# Shaping an antibody against replication protein A3

The target is replication protein A3 from a fish of the Percomorphaceae, the small subunit of a complex that binds single-stranded DNA. The site consists of two loops and their neighbouring strands, and the binder is an antibody Fv with a heavy and a light chain.

Target sequence: MAGILDVPKPRITCSLLSQYISRPVCFVGRVEKVHPTGKTFTVADGEGKIATVELNDPLEEGLSGIVEVIGMVSNKGVLMASTYNLLREDKGIPFDLELYTEALKVIHDFPQHYPFEVAASG

Starting antibody: VH: EVQLVQSGAEVKKPGESLKISCKGSGYTDTNYFDAWVRQMPGKGLEWMGMIFSDDLRTRYSPSFQGQVTISADKSITTAYLQWSSLKASDTAMYYCARMIIENDELSMYWGQGTLVTVSS VL: DIVMTQTPLSSPVTLGQPASISCRSSQSLDRPVGDTWLSWLQQRPGQPPRLLIYKVSDRASGVPDRFSGSGAGTDFTLKISRVEAEDVGVYYCMQLRLGRLTFGGGTKVEIK

Structure prediction before any mutation:
Amino acid sequence: MAGILDVPKPRITCSLLSQYISRPVCFVGRVEKVHPTGKTFTVADGEGKIATVELNDPLEEGLSGIVEVIGMVSNKGVLMASTYNLLREDKGIPFDLELYTEALKVIHDFPQHYPFEVAASG
Amino acid sequence: EVQLVQSGAEVKKPGESLKISCKGSGYTDTNYFDAWVRQMPGKGLEWMGMIFSDDLRTRYSPSFQGQVTISADKSITTAYLQWSSLKASDTAMYYCARMIIENDELSMYWGQGTLVTVSS
Amino acid sequence: DIVMTQTPLSSPVTLGQPASISCRSSQSLDRPVGDTWLSWLQQRPGQPPRLLIYKVSDRASGVPDRFSGSGAGTDFTLKISRVEAEDVGVYYCMQLRLGRLTFGGGTKVEIK
């Protein structure tokens, strides 16, 4: 009976990482640095705060741009990725990471008016 | 202080197997990755492959893929390089290099080298 | 595959004079984001290599300030401002990228 009551993975920003320890999350950010081993990379949210992403399978090619990371938050606040997706920007309409981050803050500050968590497939 | 000690020099015949080792000491619990590097007599450095300490995954240079096996025993901080069947052309100095990257800084430690001589 | 070519192959230098070693890659080492992990190693006669410079220009711990690195794209340079007797050896450029290493062919520095 898997999938009948899929619980959405909450979309979070860096300021919420400590509240989501050991929980599955979805994090969207801009790739800032790729570790030379390819095992980790860092991402910035729309406020410019940095989180570290750790991969199960090291990168085989370089990575840049906006990514959506689905994974678990470790005890040290590292995003332990199950998967990630490079977000493609629409022609002429770049992804507005700052606006995305502001929207998430509203959703998290007023849960009674937004009784859902933004979900990602995963 | 991190120190790497490699197993001693080897004199072998073609067709024999061999496993050489690289043991670290003075270590903390920091993740590292080890590279094996060949230096043929009078020649430069050649990367053979690498192993990550945390998950023991390997990456091989295309020239050495299928020619050697890289492994490790994390409990004793030791990496290994292994041939199932040596050739005379395997005569060379073999180095291990342990790399640690923390806070965007590279620390690199080299073993003293293991001379392998393969002759009939 | 990226090929790294060093020049000169041999650099005889008068004691106390500068030396300059070049490393050229077959493709740009620039990254869209993050650092270029281009390094320089020194191998003295009869010794294993040791790290001098990483990330193009950062000196490893304990490396004298007479060693400096620079470059971008396909062209990288190691400079020794005043060569000393202990600087004799072979110098290699090295790239670390996504868990793979690539070495240049080496440049021998010797006192004339």

One target loop runs from His35 through Pro36 to Lys39, with Glu32 and Lys33 on the strand before it. The other, from Asn56 to Ser64, is rich in acidic residues. Numbering is sequential along each chain and follows no antibody scheme. All structures and outcomes here come from comparing computer predictions, and none is measured.

## Around the target's proline residues

Heavy Arg57 forms a salt bridge with target Asp57 and rests on Pro58, while heavy Ile101 lies against target His35 and Pro36. What happens when both become aromatic, in heavy Arg57Tyr + Ile101Trp?

Predicted binding is essentially unchanged, and the starting design stays. The tyrosine touches target Asp57 and Pro58 and hydrogen-bonds to Glu60, and the tryptophan adds target Thr37 to the isoleucine's contacts. These gains may simply offset the lost salt bridge.

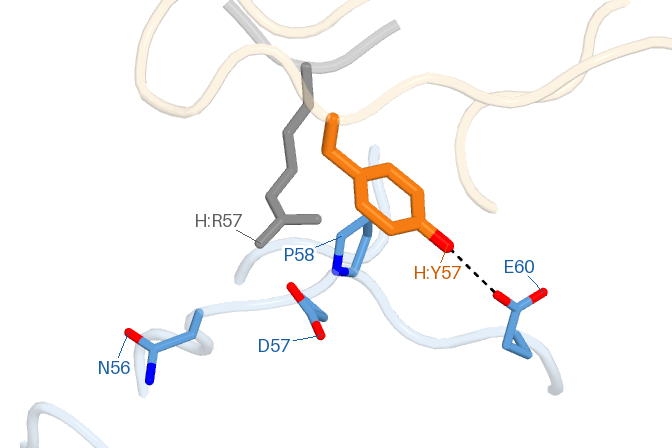
Heavy Arg57Tyr is shown with the old side chain in gray, the new one in orange, and target Asn56, Asp57, Pro58 and Glu60 in blue. In every panel, a dashed line is a polar contact in that particular model; the text goes by what most predictions agree on, which may be fewer bonds.

Light Leu98 shares a backbone hydrogen bond with target Pro36 and leans on Glu61. How does light Leu98Thr fare?

It reduces predicted binding and is set aside. Threonine keeps the backbone bond and touches target Leu59, Glu60 and Glu61, so the contacts do not explain the loss. Perhaps a side chain that branches next to the backbone suits this loop less well.

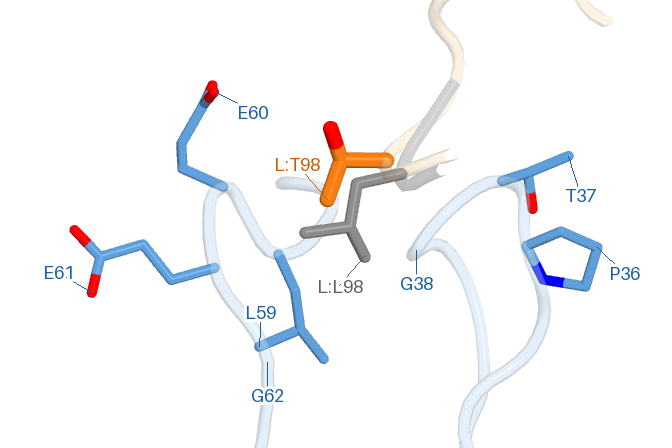
Light Leu98Thr appears with target Pro36 to Gly38 and Leu59 to Gly62.

Light Leu96 also sits against target Pro36. What does a ring do there, in light Leu96Tyr?

Predicted binding is greatly reduced, so leucine stays. The variant cannot be placed reliably on the target, possibly because tyrosine is too bulky for the space beside the proline.

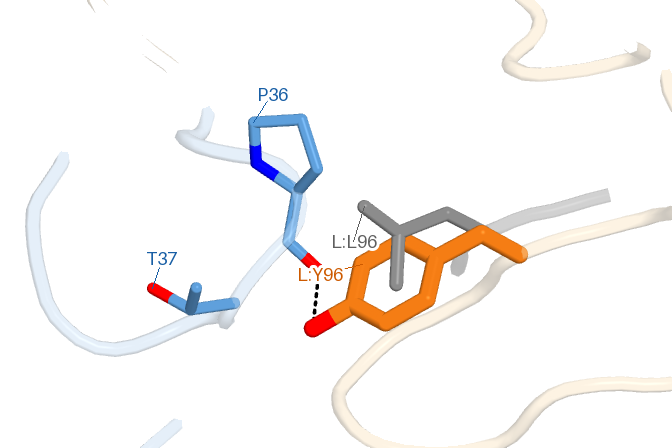
Light Leu96Tyr is drawn beside target Pro36 and Thr37.

Light Asp35 pairs its negative charge with target Lys33. What follows from the neutral substitution light Asp35Ser?

This round reduces predicted binding, and aspartate is retained. Serine makes no lasting contact, and heavy Arg59 loses its hydrogen bond to the backbone of target Leu59. The missing charge pair is the likeliest cause.

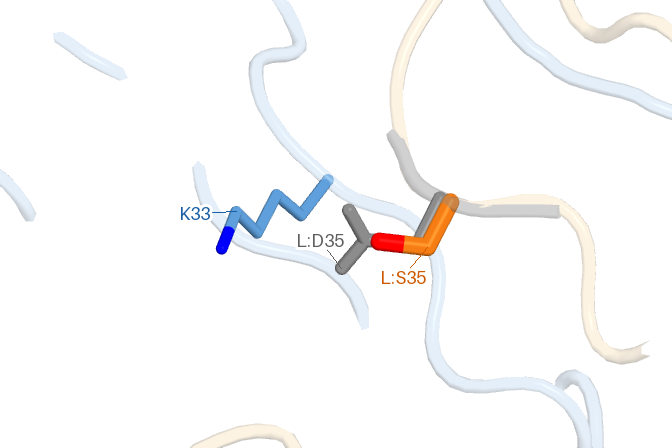
Light Asp35Ser is shown with target Lys33.

Both light Leu96 and light Leu98 meet target Pro36, and the latter also touches Glu61. What if they keep their size but change shape, in light Leu96Ile + Leu98Ile?

Predicted binding is reduced and the pair is dropped. No trustworthy pose emerges. Isoleucine's branch near the backbone may disturb the loop, though either substitution could be responsible.

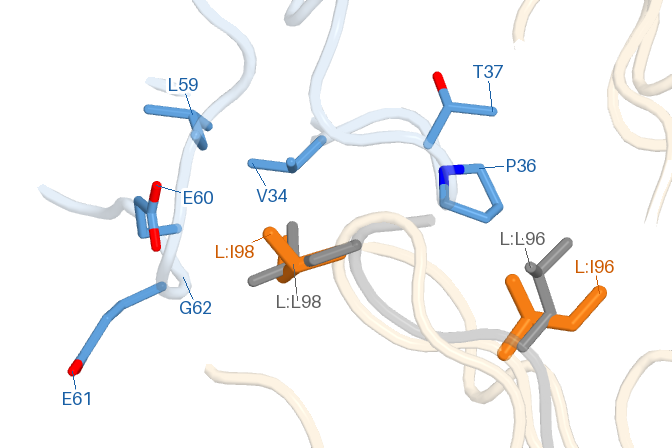
Light Leu96Ile + Leu98Ile is pictured among target Val34, Pro36, Thr37 and Leu59 to Gly62.

## Along the third light-chain loop

Between those leucines, light Arg97 only grazes target Pro36 and Gly62. What comes of light Arg97Tyr?

Predicted binding is improved, making this the best design so far. Tyrosine hydrogen-bonds to the backbone of target Gly62, and light Leu98 gains contact with target Leu59. The ring may help seat this antibody loop against the acidic one.

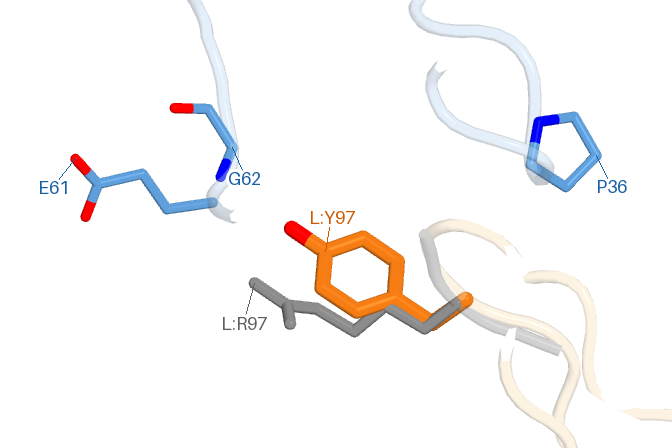
Light Arg97Tyr appears near target Pro36, Glu61 and Gly62.

With that tyrosine in place, light Leu96 still rests on target Pro36. What happens when light Leu96Gly removes its side chain?

The result is reduced predicted binding, so glycine is not kept. It has no stable contact, and the hydrogen bonds from light Tyr97 to target Gly62 and from light Gly99 to target Pro36 disappear, as does the salt bridge between heavy Arg59 and target Glu60. Light Pro32 and Tyr97 do gain contacts, with target Ser64 and Pro36 respectively. Leucine probably braces the surrounding interface.

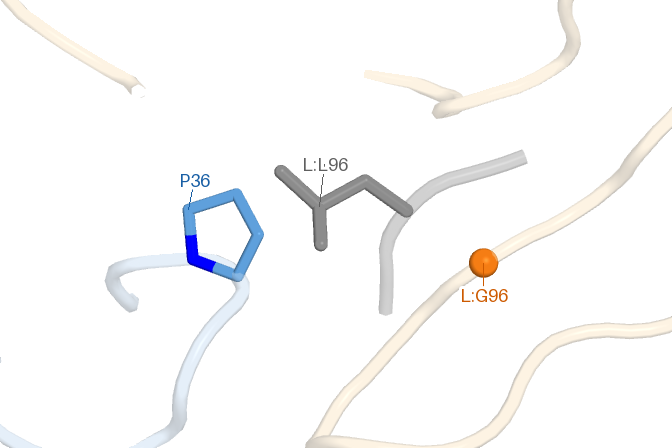
Light Leu96Gly is drawn with target Pro36.

Heavy Asp104 lies against target Lys33 in a salt bridge, while light Leu98 bonds to target Pro36 and now spans Leu59 to Glu61. How does heavy Asp104Asn + light Leu98Thr compare?

Predicted binding is sharply reduced, and neither substitution goes forward. There is no dependable pose to inspect. Threonine is already unfavorable alone in the starting design, and losing the charge may add to the cost, but asparagine's share is not isolated.

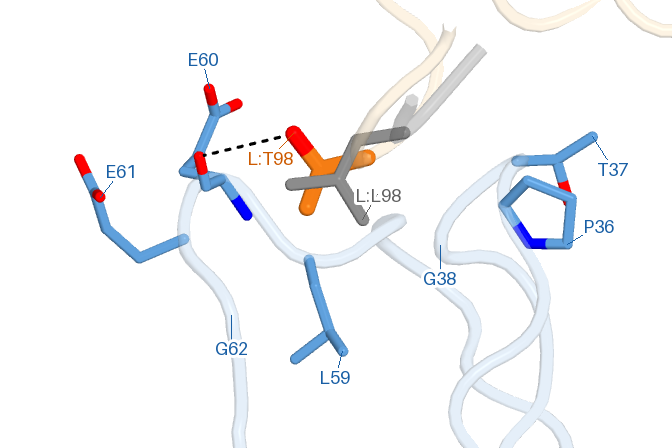
Light Leu98Thr is shown amid target Pro36 to Gly38 and Leu59 to Gly62.

## From target Lys39 to Lys33

Heavy Phe52 presses its ring against target Thr37 and Lys39. What does the smaller side chain of heavy Phe52Leu do?

It improves predicted binding and joins light Tyr97 in the best design so far. Leucine touches the same two residues. Elsewhere, heavy Arg57 settles against target Asp57, light Pro32 against target Ser64, and light Val33 against target Val31. Heavy Asp54 loses its salt bridge to target Lys39, and light Leu98 leaves target Glu60. Less bulk may let the whole antibody sit more comfortably.

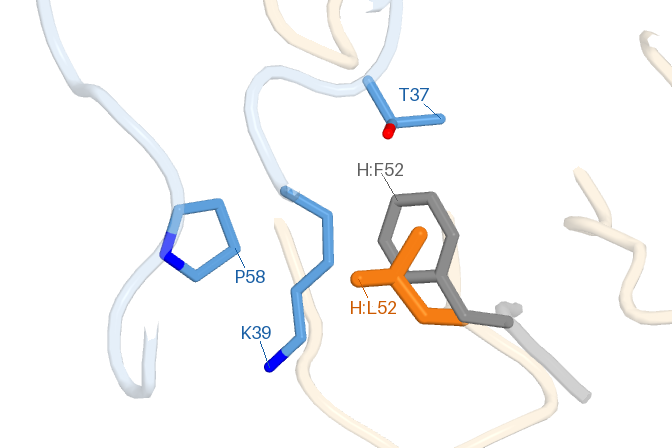
Heavy Phe52Leu is pictured with target Thr37, Lys39 and Pro58.

Heavy Asp55 still makes a salt bridge with target Lys39. What is the effect of heavy Asp55Ala?

Predicted binding is about unchanged, and the substitution is left behind. Alanine hardly reaches the lysine, and heavy Arg57 no longer nestles against target Asp57. The aspartate's salt bridge seems dispensable, perhaps because water competes for both charges.

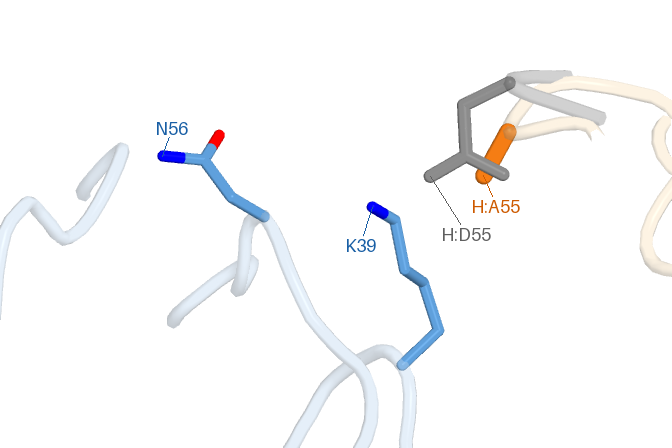
Heavy Asp55Ala appears beside target Lys39 and Asn56.

Light Val33 touches target Val31, Glu32 and Ser64. What does a positive charge do here, in light Val33Lys?

It leaves predicted binding much the same, so valine stays. The lysine lies along target Glu32 and Lys33 and forms a salt bridge with the glutamate, while light Asp35 gains packing against target Lys33. However, light Lys55 now nears that same positive residue, light Pro32 leaves target Ser64, and light Tyr97 loses its bond to target Gly62. Gains and losses plausibly cancel.

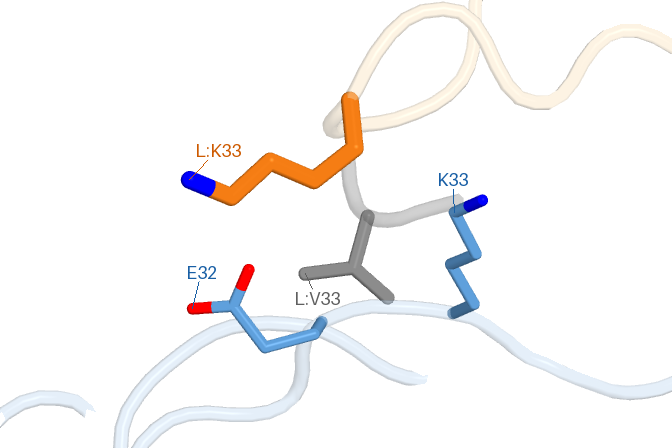
Light Val33Lys is shown with target Glu32 and Lys33, the old binder overlaid on the new pose.

Light Leu96 offers target Pro36 a nonpolar surface. What happens when light Leu96Glu puts a charge there?

Predicted binding is greatly reduced, and leucine remains. The model finds no convincing placement. Burying a carboxylate against proline is probably costly, and together with the tyrosine and glycine results, this suggests that both size and hydrophobicity matter.

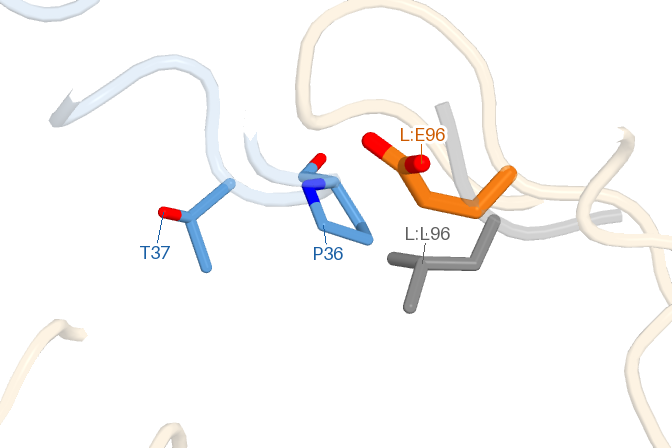
Light Leu96Glu is drawn near target Pro36 and Thr37, the variant overlaid on the earlier design's pose.

Heavy Asp55 and Asp104 form salt bridges with target Lys39 and Lys33, respectively. How does heavy Asp55Lys + Asp104Trp fare?

Predicted binding is improved, and both enter the best design so far. Tryptophan spreads across target Lys33, Val34 and His35. The new lysine hydrogen-bonds to target Asn56 despite lying near the like charge of Lys39, which regains its salt bridge with heavy Asp54. Heavy Arg57 loses packing against target Asp57, and light Tyr97 loses its bond to target Gly62. Broad aromatic contact and the new polar bonds may outweigh the losses, but neither substitution can be credited alone.

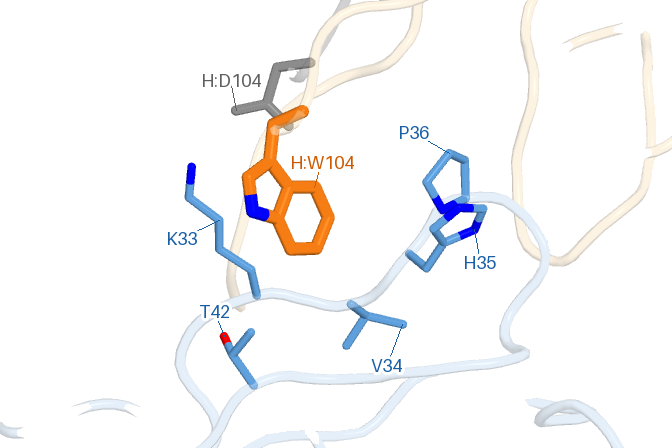
Heavy Asp104Trp is pictured with target Lys33 to Pro36 and Thr42.

## Along the target's backbone

Light Gly99 makes a backbone-to-backbone hydrogen bond with target Pro36. What follows when light Gly99Ile gives it a side chain?

Predicted binding is reduced, so glycine stays. Isoleucine keeps the bond and reaches target Thr37, and light Tyr97 regains its bond to target Gly62. But heavy Leu52 loses target Thr37, and heavy Arg57 and Arg59 lose their hold on target Pro58. The added bulk may push the heavy chain aside.

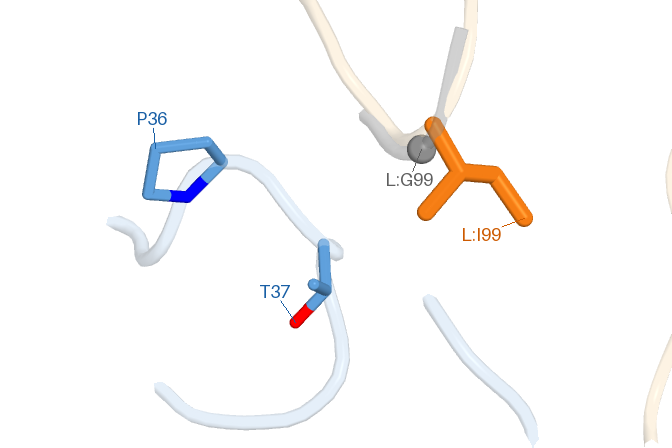
Light Gly99Ile appears with target Pro36 and Thr37.

Heavy Arg59 hydrogen-bonds to the backbone of target Pro58 and Leu59 and pairs with Glu60, while light Leu98 bonds to target Pro36 and touches Glu61. What does heavy Arg59His + light Leu98Ile do?

The pair reduces predicted binding and is not adopted. Histidine merely brushes target Pro58, whereas isoleucine keeps the backbone bond and covers target Leu59 to Glu61. Light Tyr97 recovers its bond to target Gly62, and heavy Leu52 leaves target Lys39. Losing arginine's polar network is a plausible cause, though isoleucine may contribute.

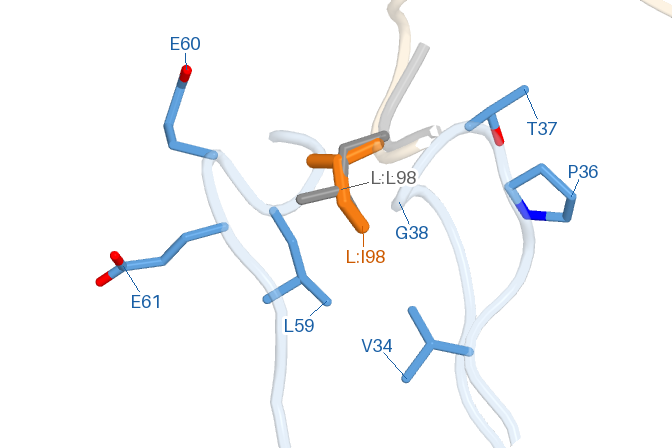
Light Leu98Ile is shown among target Val34, Pro36 to Gly38 and Leu59 to Glu61.

## The whole interface

The best design overall carries heavy Phe52Leu + Asp55Lys + Asp104Trp and light Arg97Tyr. Its predicted binding is greatly improved over the start, and its interface is modelled with confidence.

Final antibody: VH: EVQLVQSGAEVKKPGESLKISCKGSGYTDTNYFDAWVRQMPGKGLEWMGMILSDKLRTRYSPSFQGQVTISADKSITTAYLQWSSLKASDTAMYYCARMIIENWELSMYWGQGTLVTVSS VL: DIVMTQTPLSSPVTLGQPASISCRSSQSLDRPVGDTWLSWLQQRPGQPPRLLIYKVSDRASGVPDRFSGSGAGTDFTLKISRVEAEDVGVYYCMQLYLGRLTFGGGTKVEIK

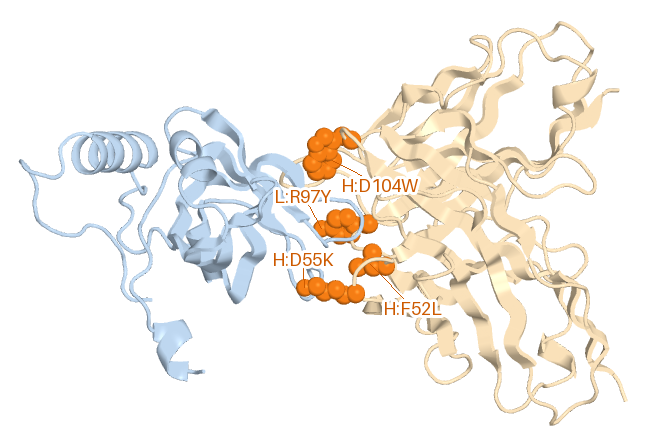
The whole final complex shows the target in pale blue, the binder in pale orange, and the side chains that differ from the start as orange spheres.

The predictions favor a snug, nonpolar surround for target Pro36, supplied by light Trp37, light Leu96 and heavy Ile101, with backbone hydrogen bonds from light Leu98 and Gly99. They prefer leucine at light 96 and 98 and glycine at light 99. Tyrosine is favored over arginine at light 97, although its hydrogen bond is absent from the final model.

Around that core, they favor leucine over phenylalanine at heavy 52, an acid at light 35 facing target Lys33, and probably arginine at heavy 59 facing the acidic loop. Tryptophan at heavy 104 and lysine at heavy 55 are supported as a pair.

They disfavor a ring, an acid or a gap at light 96, threonine at light 98, and bulk at light 99. Extra contacts alone do not ensure better predicted binding, so judge each substitution by what happens across the whole interface.